Nanobody mutations at the interface with ribonuclease VapC

The target is ribonuclease VapC from the Terrabacteria group: MPRIPIVTSGTVADVLVDTDIFIDHLRGAAALAPGKHRLHYSVVTRAELFAGSSATDAVSRLLSPFREVLVTRDVAERAGRIRRECGVRLPDALIAATALEHGLTVATRNRGDFEKVRGVRIRALR

The starting nanobody, numbered sequentially rather than by an antibody scheme, is: EVQLVESGGGLVQAGGSLRLSCVASGINVELALIAWYRQPPGNERDWVATIWSSNTYYADSVKGRFTVSRDNAKNTLYLQMNSLEPEDTATYYCWDNPNGIWGQGTLVTVSS

The predicted pose of the binder on its target:
């Protein structure tokens, strides 16, 4: 099991970074600012960035210092329920489900869609 | 295997300066997100500073006094600590985000 150090729980947040924040960073529109937080991303975000216009080498280098979270069956099933209940697009539903299943706070520029999902916490990452 | 080794700690008078080193192996510090934490005696670890992609971030308590830098050729991260105060007394650790790896720590004692 990995060694998980005890850190003051109120001072360090585990944050799941949505795709749009990485896109803004790659385009130079708004720099990603990690600060004190532990940054995670979903494998769905990796897929979206690889499907986009950025060079795949640049995407891989950008993602390498962050923790990747895979889509499990539980995440997938919760995402399906979220999409049905809230009408959000499947990638957003998968991000929201990941955050809920892992107790993560979502960092996104698309607050409107995530605010529809019960229990998701949202923060700015600047 | 990822390893982080801190050094440079010691006893220093209040108002003094000290530079800590964090030597990394198994990761490339140029690409990594690495942070400095400190653990004051009898307390929990507190975040001090983070470096990633030429950007640095600091806790309010150290802004303007502490500077993080790196030497990519030596795969080493530095923490320059100036205007030290007794409250800066702690064991200082570097930490690697993607792997969750800590170094062994280096003790800094600031006497009044």
């Amino acid at each position: 099991m990995p060694r998980i150090p005890i850190v003051t729980s109120g001072t360090v947040a585990d944050v799941l970074v949505d795709t749009d924040i990485f896109i803004d960073h790659l385009r130079g529109a708004a720099a990603l600012a990690p600060g004190k937080h532990r940054l995670h991303y979903s494998v769905v975000t990796r897929a979206e960035l690889f499907a986009g216009s950025s060079a795949t080498d640049a995407v891989s280098r950008l993602l390498s210092p962050f923790r990747e979270v895979l889509v499990t069956r539980d995440v997938a099933e919760r995402a399906g329920r979220i999409r049905r209940e809230c009408g959000v697009r499947l990638p957003d539903a998968l991000i929201a489900a990941t955050a809920l299943e892992h107790g993560l706070t979502v960092a996104t520029r698309n607050r409107g869609d995530f605010e529809k999902v019960r229990g998701v916490r949202i923060r700015a990452l600047r | 295997e990822v390893q982080l080794v801190e050094s440079g700690g010691g006893l220093v008078q209040a108002g003094g300066s000290l530079r800590l080193s964090c030597v990394a192996s198994g990761i490339n510090v140029e690409l990594a997100l690495i942070a400095w934490y400190r653990q004051p005696p009898g307390n929990e670890r507190d975040w001090v500073a983070t470096i990633w992609s030429s950007n640095t971030y600091y806790a309010d308590s150290v802004k303007g006094r502490f500077t993080v830098s790196r030497d990519n050729a030596k795969n080493t991260l530095y923490l320059q600590m100036n205007s030290l105060e007794p409250e800066d007394t702690a064991t200082y650790y570097c930490w690697d985000n993607p792997n969750g790896i800590w170094g062994q720590g280096t003790l800094v004692t600031v006497s009044s």

All structures and outcomes below are computed with a structural model, so they are plausible predictions that no measurement has confirmed.

The starting nanobody is the first template, and mutant L33F/W52Y alters its CDR1 and CDR2. Binder L33 rests against target P34 and F66, while W52 spreads across target H25, L32, P34, L62, P65 and F66. Predicted affinity falls, and the template is kept. The mutant has no reliable placement on the target. A bulkier residue at 33 and a smaller, more polar ring at 52 may fit this largely nonpolar patch poorly.

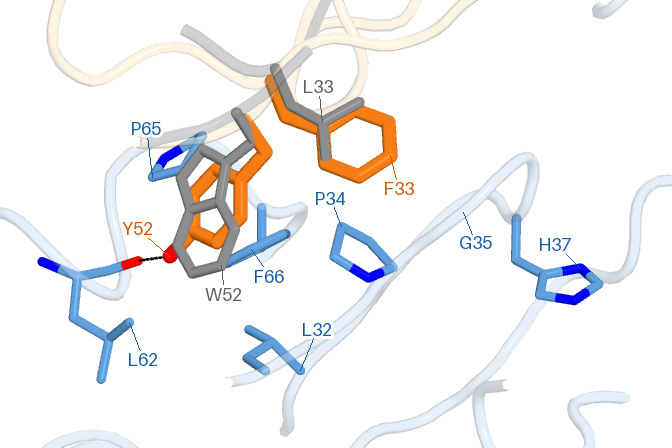
L33F/W52Y, with old side chains in gray, new ones in orange, and target residues including P34, P65 and F66 in blue. The close-ups each come from a single predicted structure, whose polar contacts are dashed; a bond that most other predictions lack is treated as absent in the text.

Y57S/G100Y removes a ring from CDR2 and adds one to CDR3. Binder Y57 lies along target A33, P34 and G35, whereas G100 has no lasting contact. The mutant is predicted to bind more weakly and is dropped. Its binding mode is uncertain, but serine probably cannot cover the target loop as tyrosine does.

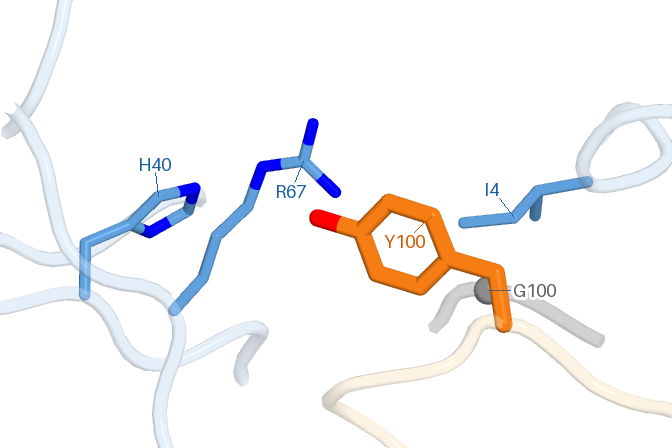
G100Y, shown with target I4, H40 and R67.

L31Y/T50I/P98D involves all three CDRs. Binder L31 grazes target S64 and P65, T50 hydrogen-bonds to the backbone of target G35, and P98 sits against target P65. With these mutations predicted affinity falls, so the template stays. No dependable complex emerges. Isoleucine lacks the threonine hydroxyl, which is one possible cost among the three changes.

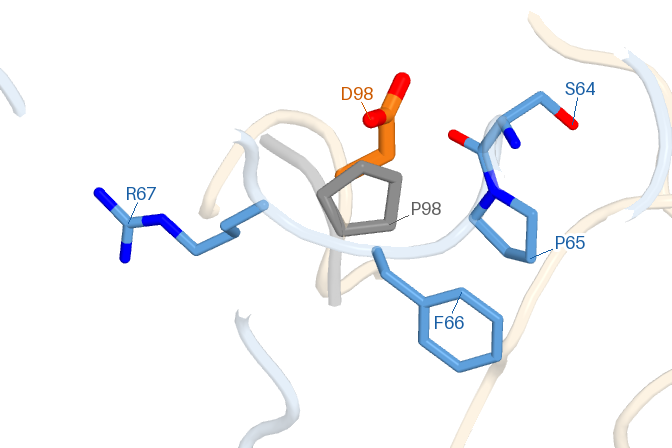
P98D, with the mutant laid onto the template's pose beside target S64, P65, F66 and R67.

A32K/L33Q places polar side chains in CDR1, where A32 only brushes target P65 and L33 meets target P34 and F66. Predicted affinity is essentially unchanged, and the template is kept. K32 hydrogen-bonds to the backbone of target S64. Q33 bonds to the backbone of target H37, pairs its own backbone with that of target P65, and lies against P65 and F66. Binder W47 gains target V12 and P98 gains target F66, but W47 and T50 lose their hold on target G35, and W52 loses target H25. The gains and losses seem to cancel.

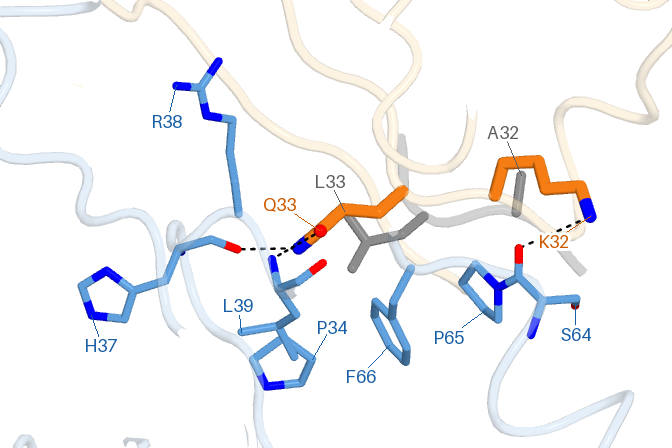
A32K/L33Q among target residues including P34, H37, S64, P65 and F66.

L33F/W95F puts phenylalanine in place of binder L33, next to target P34 and F66, and of CDR3 residue W95, which leans on target R38. Weaker binding is predicted, and neither mutation is retained. The model cannot settle on a pose. L33F has now appeared in two losing combinations, which hints at crowding, although neither tests it alone.

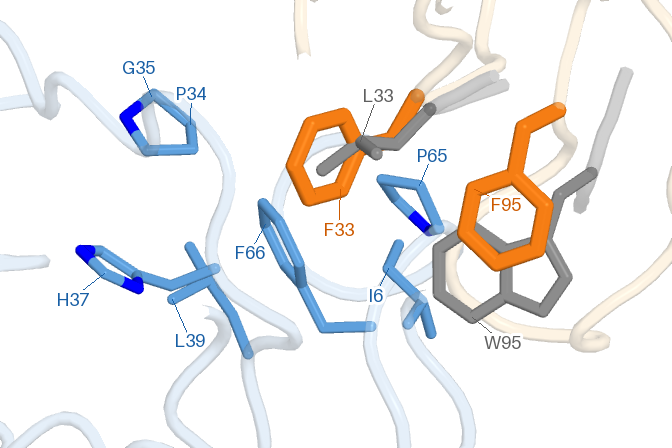
L33F/W95F near target P34, H37, L39, P65 and F66.

In Y57W/W95R, the binder ring along target A33 to G35 grows, and the tryptophan against target R38 gives way to a positively charged residue. Predicted affinity falls below that of the template, which remains in place. There is no trustworthy structure to inspect, though repulsion between binder R95 and target R38 is a reasonable guess.

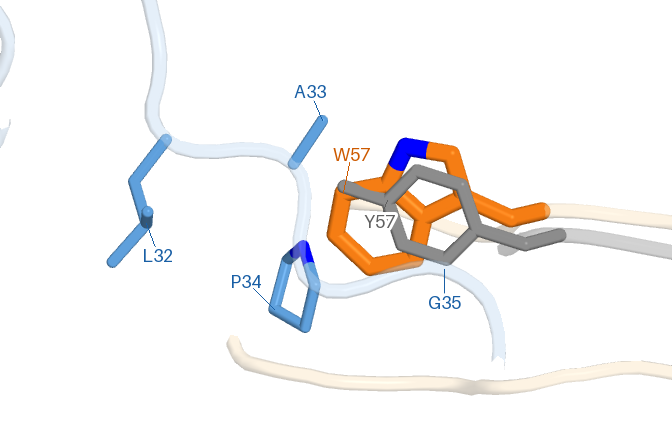
Y57W beside target L32, A33, P34 and G35.

W52I/Y57F/W95E alters three binder aromatics: W52 on the patch around target P34 and F66, Y57 on target A33 to G35, and W95 on target R38. This combination is predicted to bind more weakly and is set aside. Its position on the target is unresolved. Glutamate could in principle pair with the arginine, but any such benefit may be outweighed by losing two broad tryptophan surfaces.

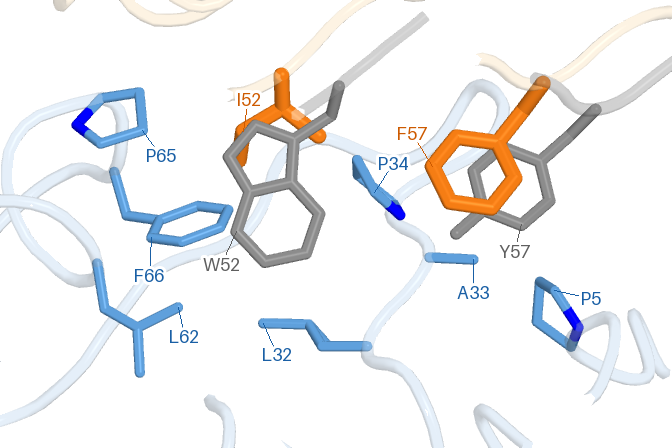
W52I/Y57F with target residues including L32, A33, P34, L62 and F66.

Y57V/W95P/G100P shrinks the binder side chain covering target A33 to G35 and adds two prolines to CDR3, replacing W95, the partner of target R38, and G100, which has no stable partner. Predicted affinity falls and the template is unchanged. The complex is poorly defined. Besides the loss of aromatic surface, the prolines may force CDR3 out of shape.

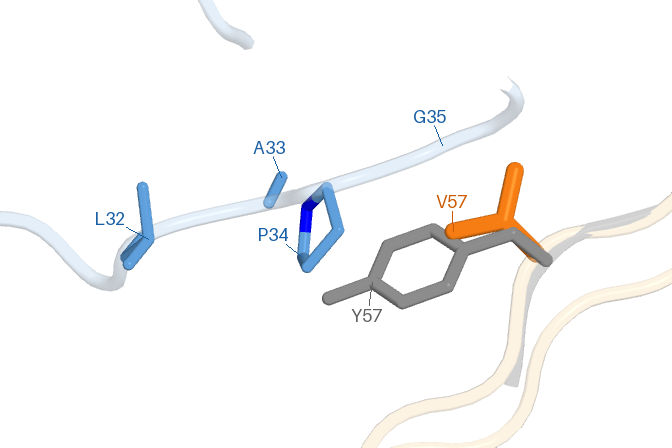
Y57V, with the mutant superimposed on the template's pose next to target L32, A33, P34 and G35.

L33I/T50A moves the branch point of the binder side chain facing target P34 and F66, and trims the threonine bonded to the backbone of target G35. The pair is predicted to bind more weakly than the template and is discarded. No clear pose is found. Alanine cannot make the side-chain hydrogen bond, which may matter, but the shape of isoleucine could also contribute.

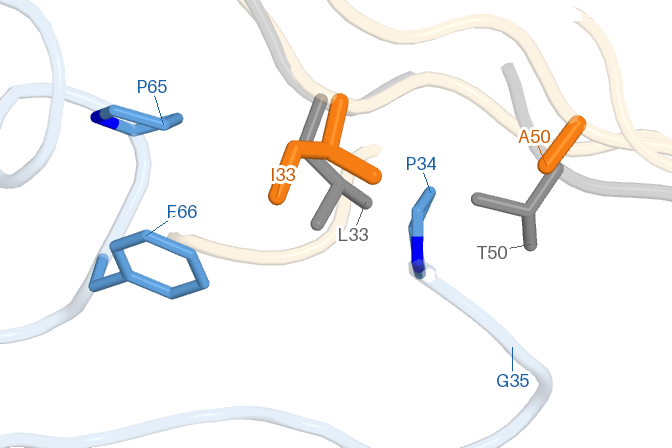
L33I/T50A facing target P34, G35, P65 and F66.

Y57I/W95D/N97W exchanges binder Y57, on target A33 to G35, and two CDR3 residues: W95, against target R38, and N97, which hydrogen-bonds to the backbone of target P65. The prediction is for weaker binding, so the template stands. The pose is too uncertain to give contacts. A new ring at 97 apparently does not make up for the two rings and the amide that are removed.

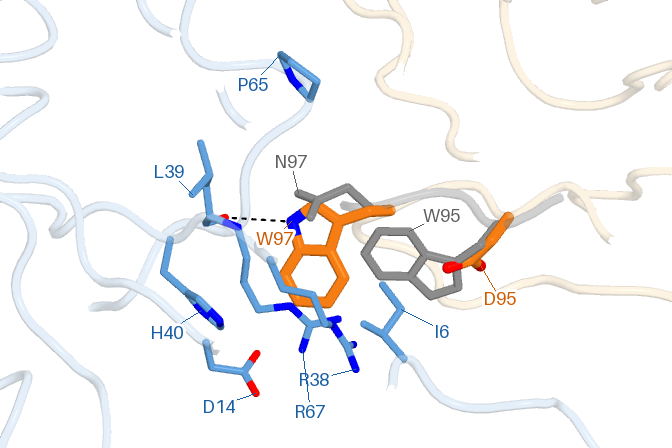
W95D/N97W with target residues including R38, L39, H40, P65 and R67.

L31H/T50S/N97G replaces binder L31, in light contact with target S64 and P65, along with binder T50 and N97, which hydrogen-bond to the target backbone at G35 and P65 respectively. Predicted affinity falls, leaving the template as it is. The mutant cannot be placed with confidence. Serine keeps a hydroxyl, but glycine removes the asparagine amide and may loosen the loop.

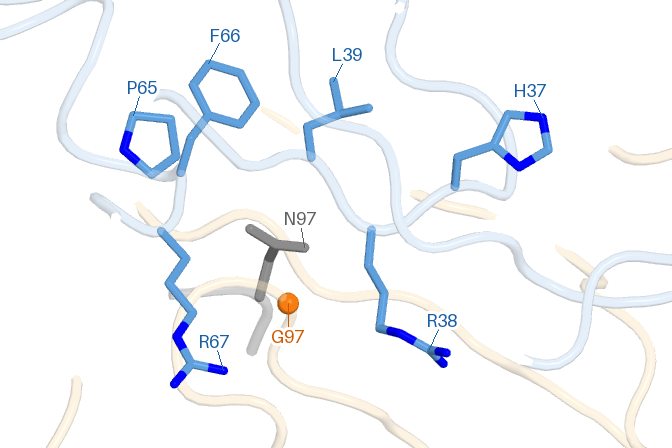
N97G with target H37 to L39 and P65 to R67.

A32S/W52F/P98R changes three binder residues around target P65. A32 skims it, P98 presses against it, and W52 covers it together with target H25, L32, P34, L62 and F66. Predicted affinity rises sharply, and this mutant becomes the template.

R98 hydrogen-bonds to the backbone of target S64, forms a backbone-to-backbone bond with target P65, and lies against P65 and F66. The backbone of binder L31 also gains a bond to target S64. S32 still only skims target P65, and F52 no longer reaches target H25 or L62. P98R is a plausible source of the gain, since arginine has the backbone NH that proline lacks, but the three mutations are not tested separately.

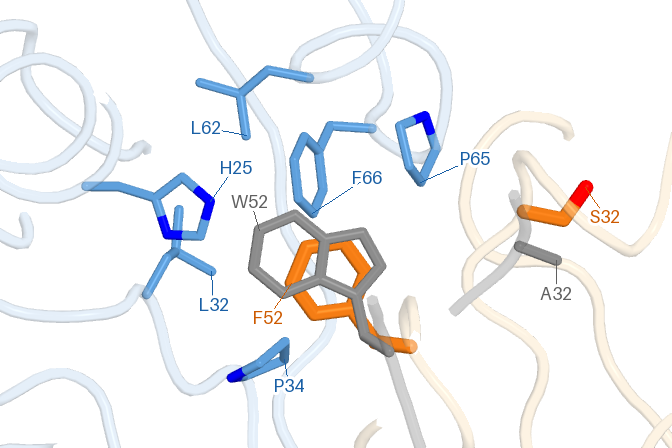
A32S/W52F beside target H25, L32, P34, L62, P65 and F66.

F52W/S53D returns tryptophan to CDR2 and puts an acidic residue beside it. In the template, binder F52 touches target L32, P34, P65 and F66, and S53 has no persistent contact. The mutant is predicted to bind more tightly and takes over as the template, still carrying S32 and R98. W52 recovers target H25 and L62, while D53 finds no regular partner. Fuller coverage of the patch by the larger ring is the likely reason, although an indirect effect of D53 cannot be excluded.

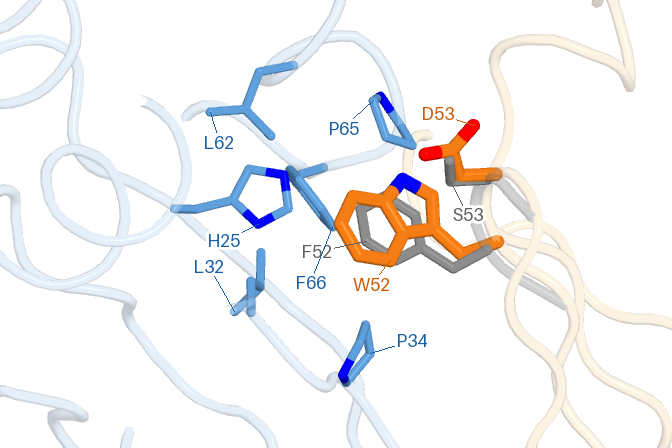
F52W/S53D with target H25, L32, P34, L62, P65 and F66.

N28D/W52H/S54R adds charges at binder N28 in CDR1 and S54 in CDR2, neither of which consistently touches the target, and puts histidine on the patch that W52 covers. Predicted affinity falls, and none of the three is kept. H52 reaches only target P65 and F66, and D28 and R54 remain without partners. Binder L31 picks up target R61, probably too little to offset the lost packing at 52.

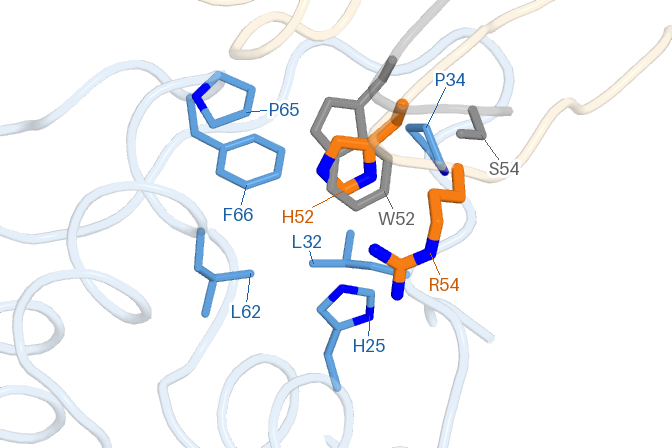
W52H/S54R near target H25, L32, P34, L62, P65 and F66.

W52Y/Y57L makes two CDR2 side chains smaller. Binder W52 spans the patch from target H25 to F66, and Y57 follows target A33, P34 and G35. This mutant is predicted to bind more weakly, so the template holds. Y52 keeps just target L32, P65 and F66, and L57 just target A33, although binder W47 gains a hydrogen bond to the backbone of target G35. Both mutated positions let go of target P34, which may explain the decline.

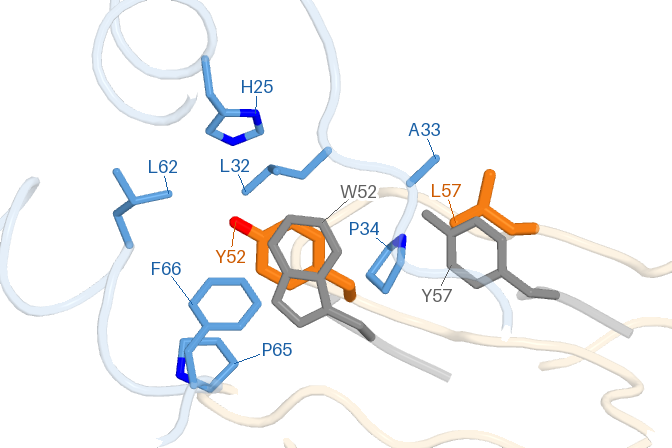
W52Y/Y57L among target residues including L32, A33, P34, P65 and F66.

L33V/N97Y shortens the binder leucine against target P34 and F66 and enlarges N97, which in this template rests on target R38 and hydrogen-bonds to the backbones of target L39 and P65. Predicted affinity falls steeply, and the mutant is dropped. The nanobody shifts, with V33 on target P65 and F66, and Y97 against target H37 and R38. Y97 bonds to the backbone of target G35 and, through its own backbone, to target R38. Binder L31 loses its bond to target S64, while W52 loses its packing and R98 its backbone bond at target P65. The new contacts seem to come at the expense of the hold on target S64 and P65.

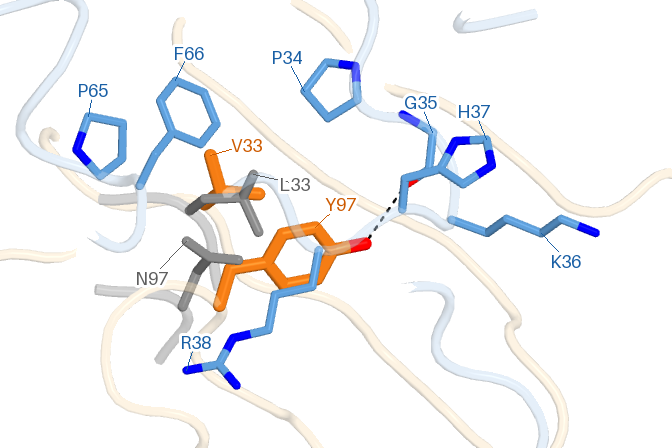
L33V/N97Y with target P34 to R38, P65 and F66.

In W52F/S54D, phenylalanine replaces the binder tryptophan whose reach includes target H25 and L62, and aspartate replaces a serine with no settled contact. Weaker binding is predicted, and the template stays. F52 holds target L32, P34, P65 and F66 but misses H25 and L62. D54 has no stable partner, and binder L31 gains target R61. Since D53 is still present, the result supports a preference for tryptophan at 52, though D54 could carry a cost of its own.

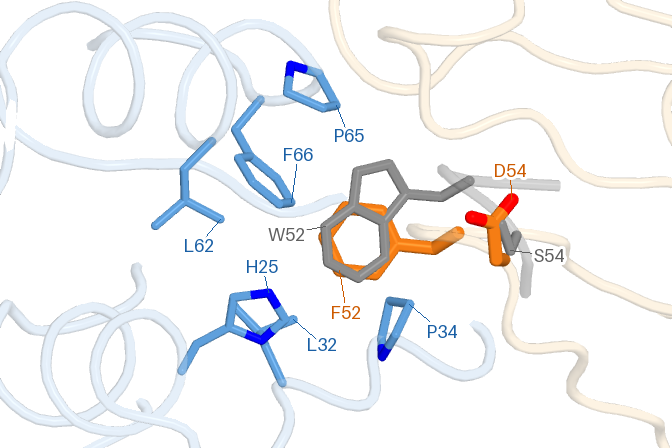
W52F/S54D next to target H25, L32, P34, L62, P65 and F66.

W95Y/N97W changes the two CDR3 residues lying on target R38, of which N97 also bridges the backbones of target L39 and P65. The mutant is predicted to bind far more weakly and is not adopted. In a displaced pose, Y95 hydrogen-bonds to target R67. W97 lies against target R38, L39, H40 and R67, bonding to the L39 backbone and, by its own backbone, to R67. Binder R98 now leans on target S64 but loses target F66 and its backbone bond with target P65. As with N97Y, a large ring may push CDR3 off this anchor despite making new contacts.

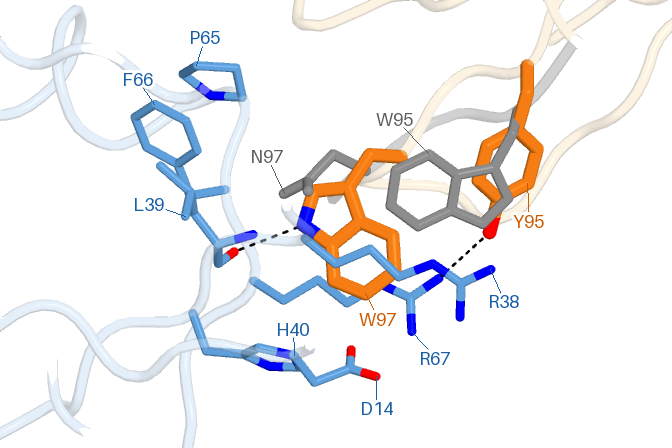
W95Y/N97W among target residues including R38, L39, H40, P65 and R67.

W52F/Y57F/W95Q puts phenylalanine at the two binder positions in CDR2 that share target P34, and glutamine in place of the tryptophan on target R38. Predicted affinity falls, and the template is retained. F57 keeps the contacts of tyrosine with target A33 to G35, but F52 meets only target L32, P34 and F66, and Q95 hardly reaches target R38. The changes at 52 and 95 are the likelier causes, though their shares cannot be separated.

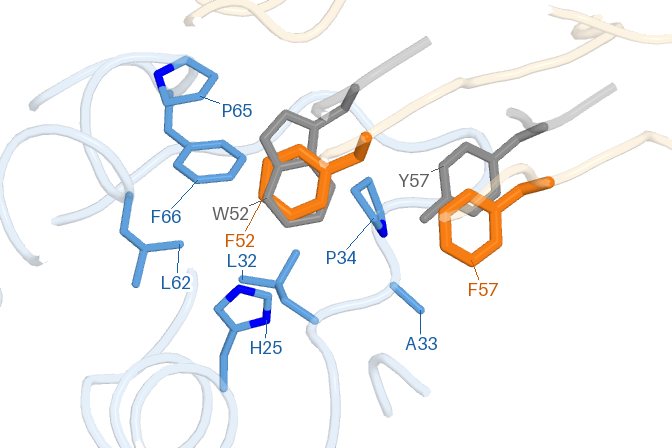
W52F/Y57F with target residues including H25, L32, A33, P34 and F66.

The best design overall is the template established by F52W/S53D. It differs from the starting nanobody by A32S/S53D/P98R and is predicted to bind far more tightly. Its sequence is: EVQLVESGGGLVQAGGSLRLSCVASGINVELSLIAWYRQPPGNERDWVATIWDSNTYYADSVKGRFTVSRDNAKNTLYLQMNSLEPEDTATYYCWDNRNGIWGQGTLVTVSS

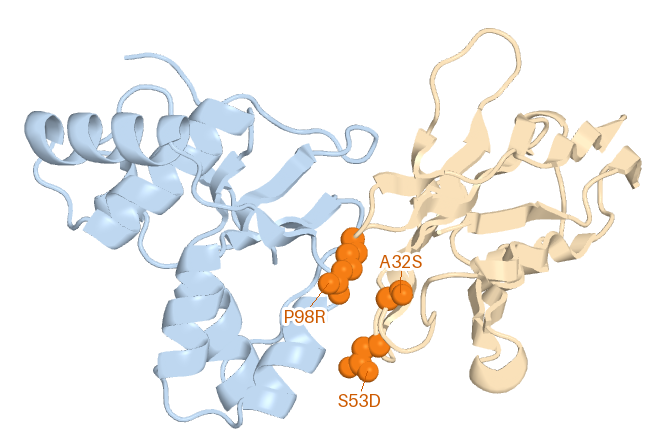
The whole final complex, with the target in pale blue, the binder in pale orange and the side chains of A32S/S53D/P98R as orange spheres.

The predictions favor a binder that covers the nonpolar patch around target P34, P65 and F66 and hydrogen-bonds to the nearby target backbone. Tryptophan is preferred at binder position 52, where it reaches target H25 and L62 and smaller rings do not. It is supported by leucine at 33, an aromatic ring at 57 along target A33 to G35, and tryptophan at 95 against target R38. Glutamine at 33 is tolerated alongside K32. The binder framework contributes too, with W47 on target V12, G35 and K36, and Y37 touching target V12 and bonding to target R38.

For polar contacts, the predictions favor threonine at 50 for target G35, a compact asparagine at 97 for target L39 and P65, and arginine at 98, which holds target S64 to F66 with help from the backbone of binder L31. Binder S32 and D53 come with the gains but have little direct contact. Judging from mutations made only in combination, the changes to avoid are smaller side chains at 52 or 95, loss of the ring at 57, phenylalanine or beta-branched residues at 33, and above all large aromatics at 97, which accompany loss of the backbone bond between binder R98 and target P65.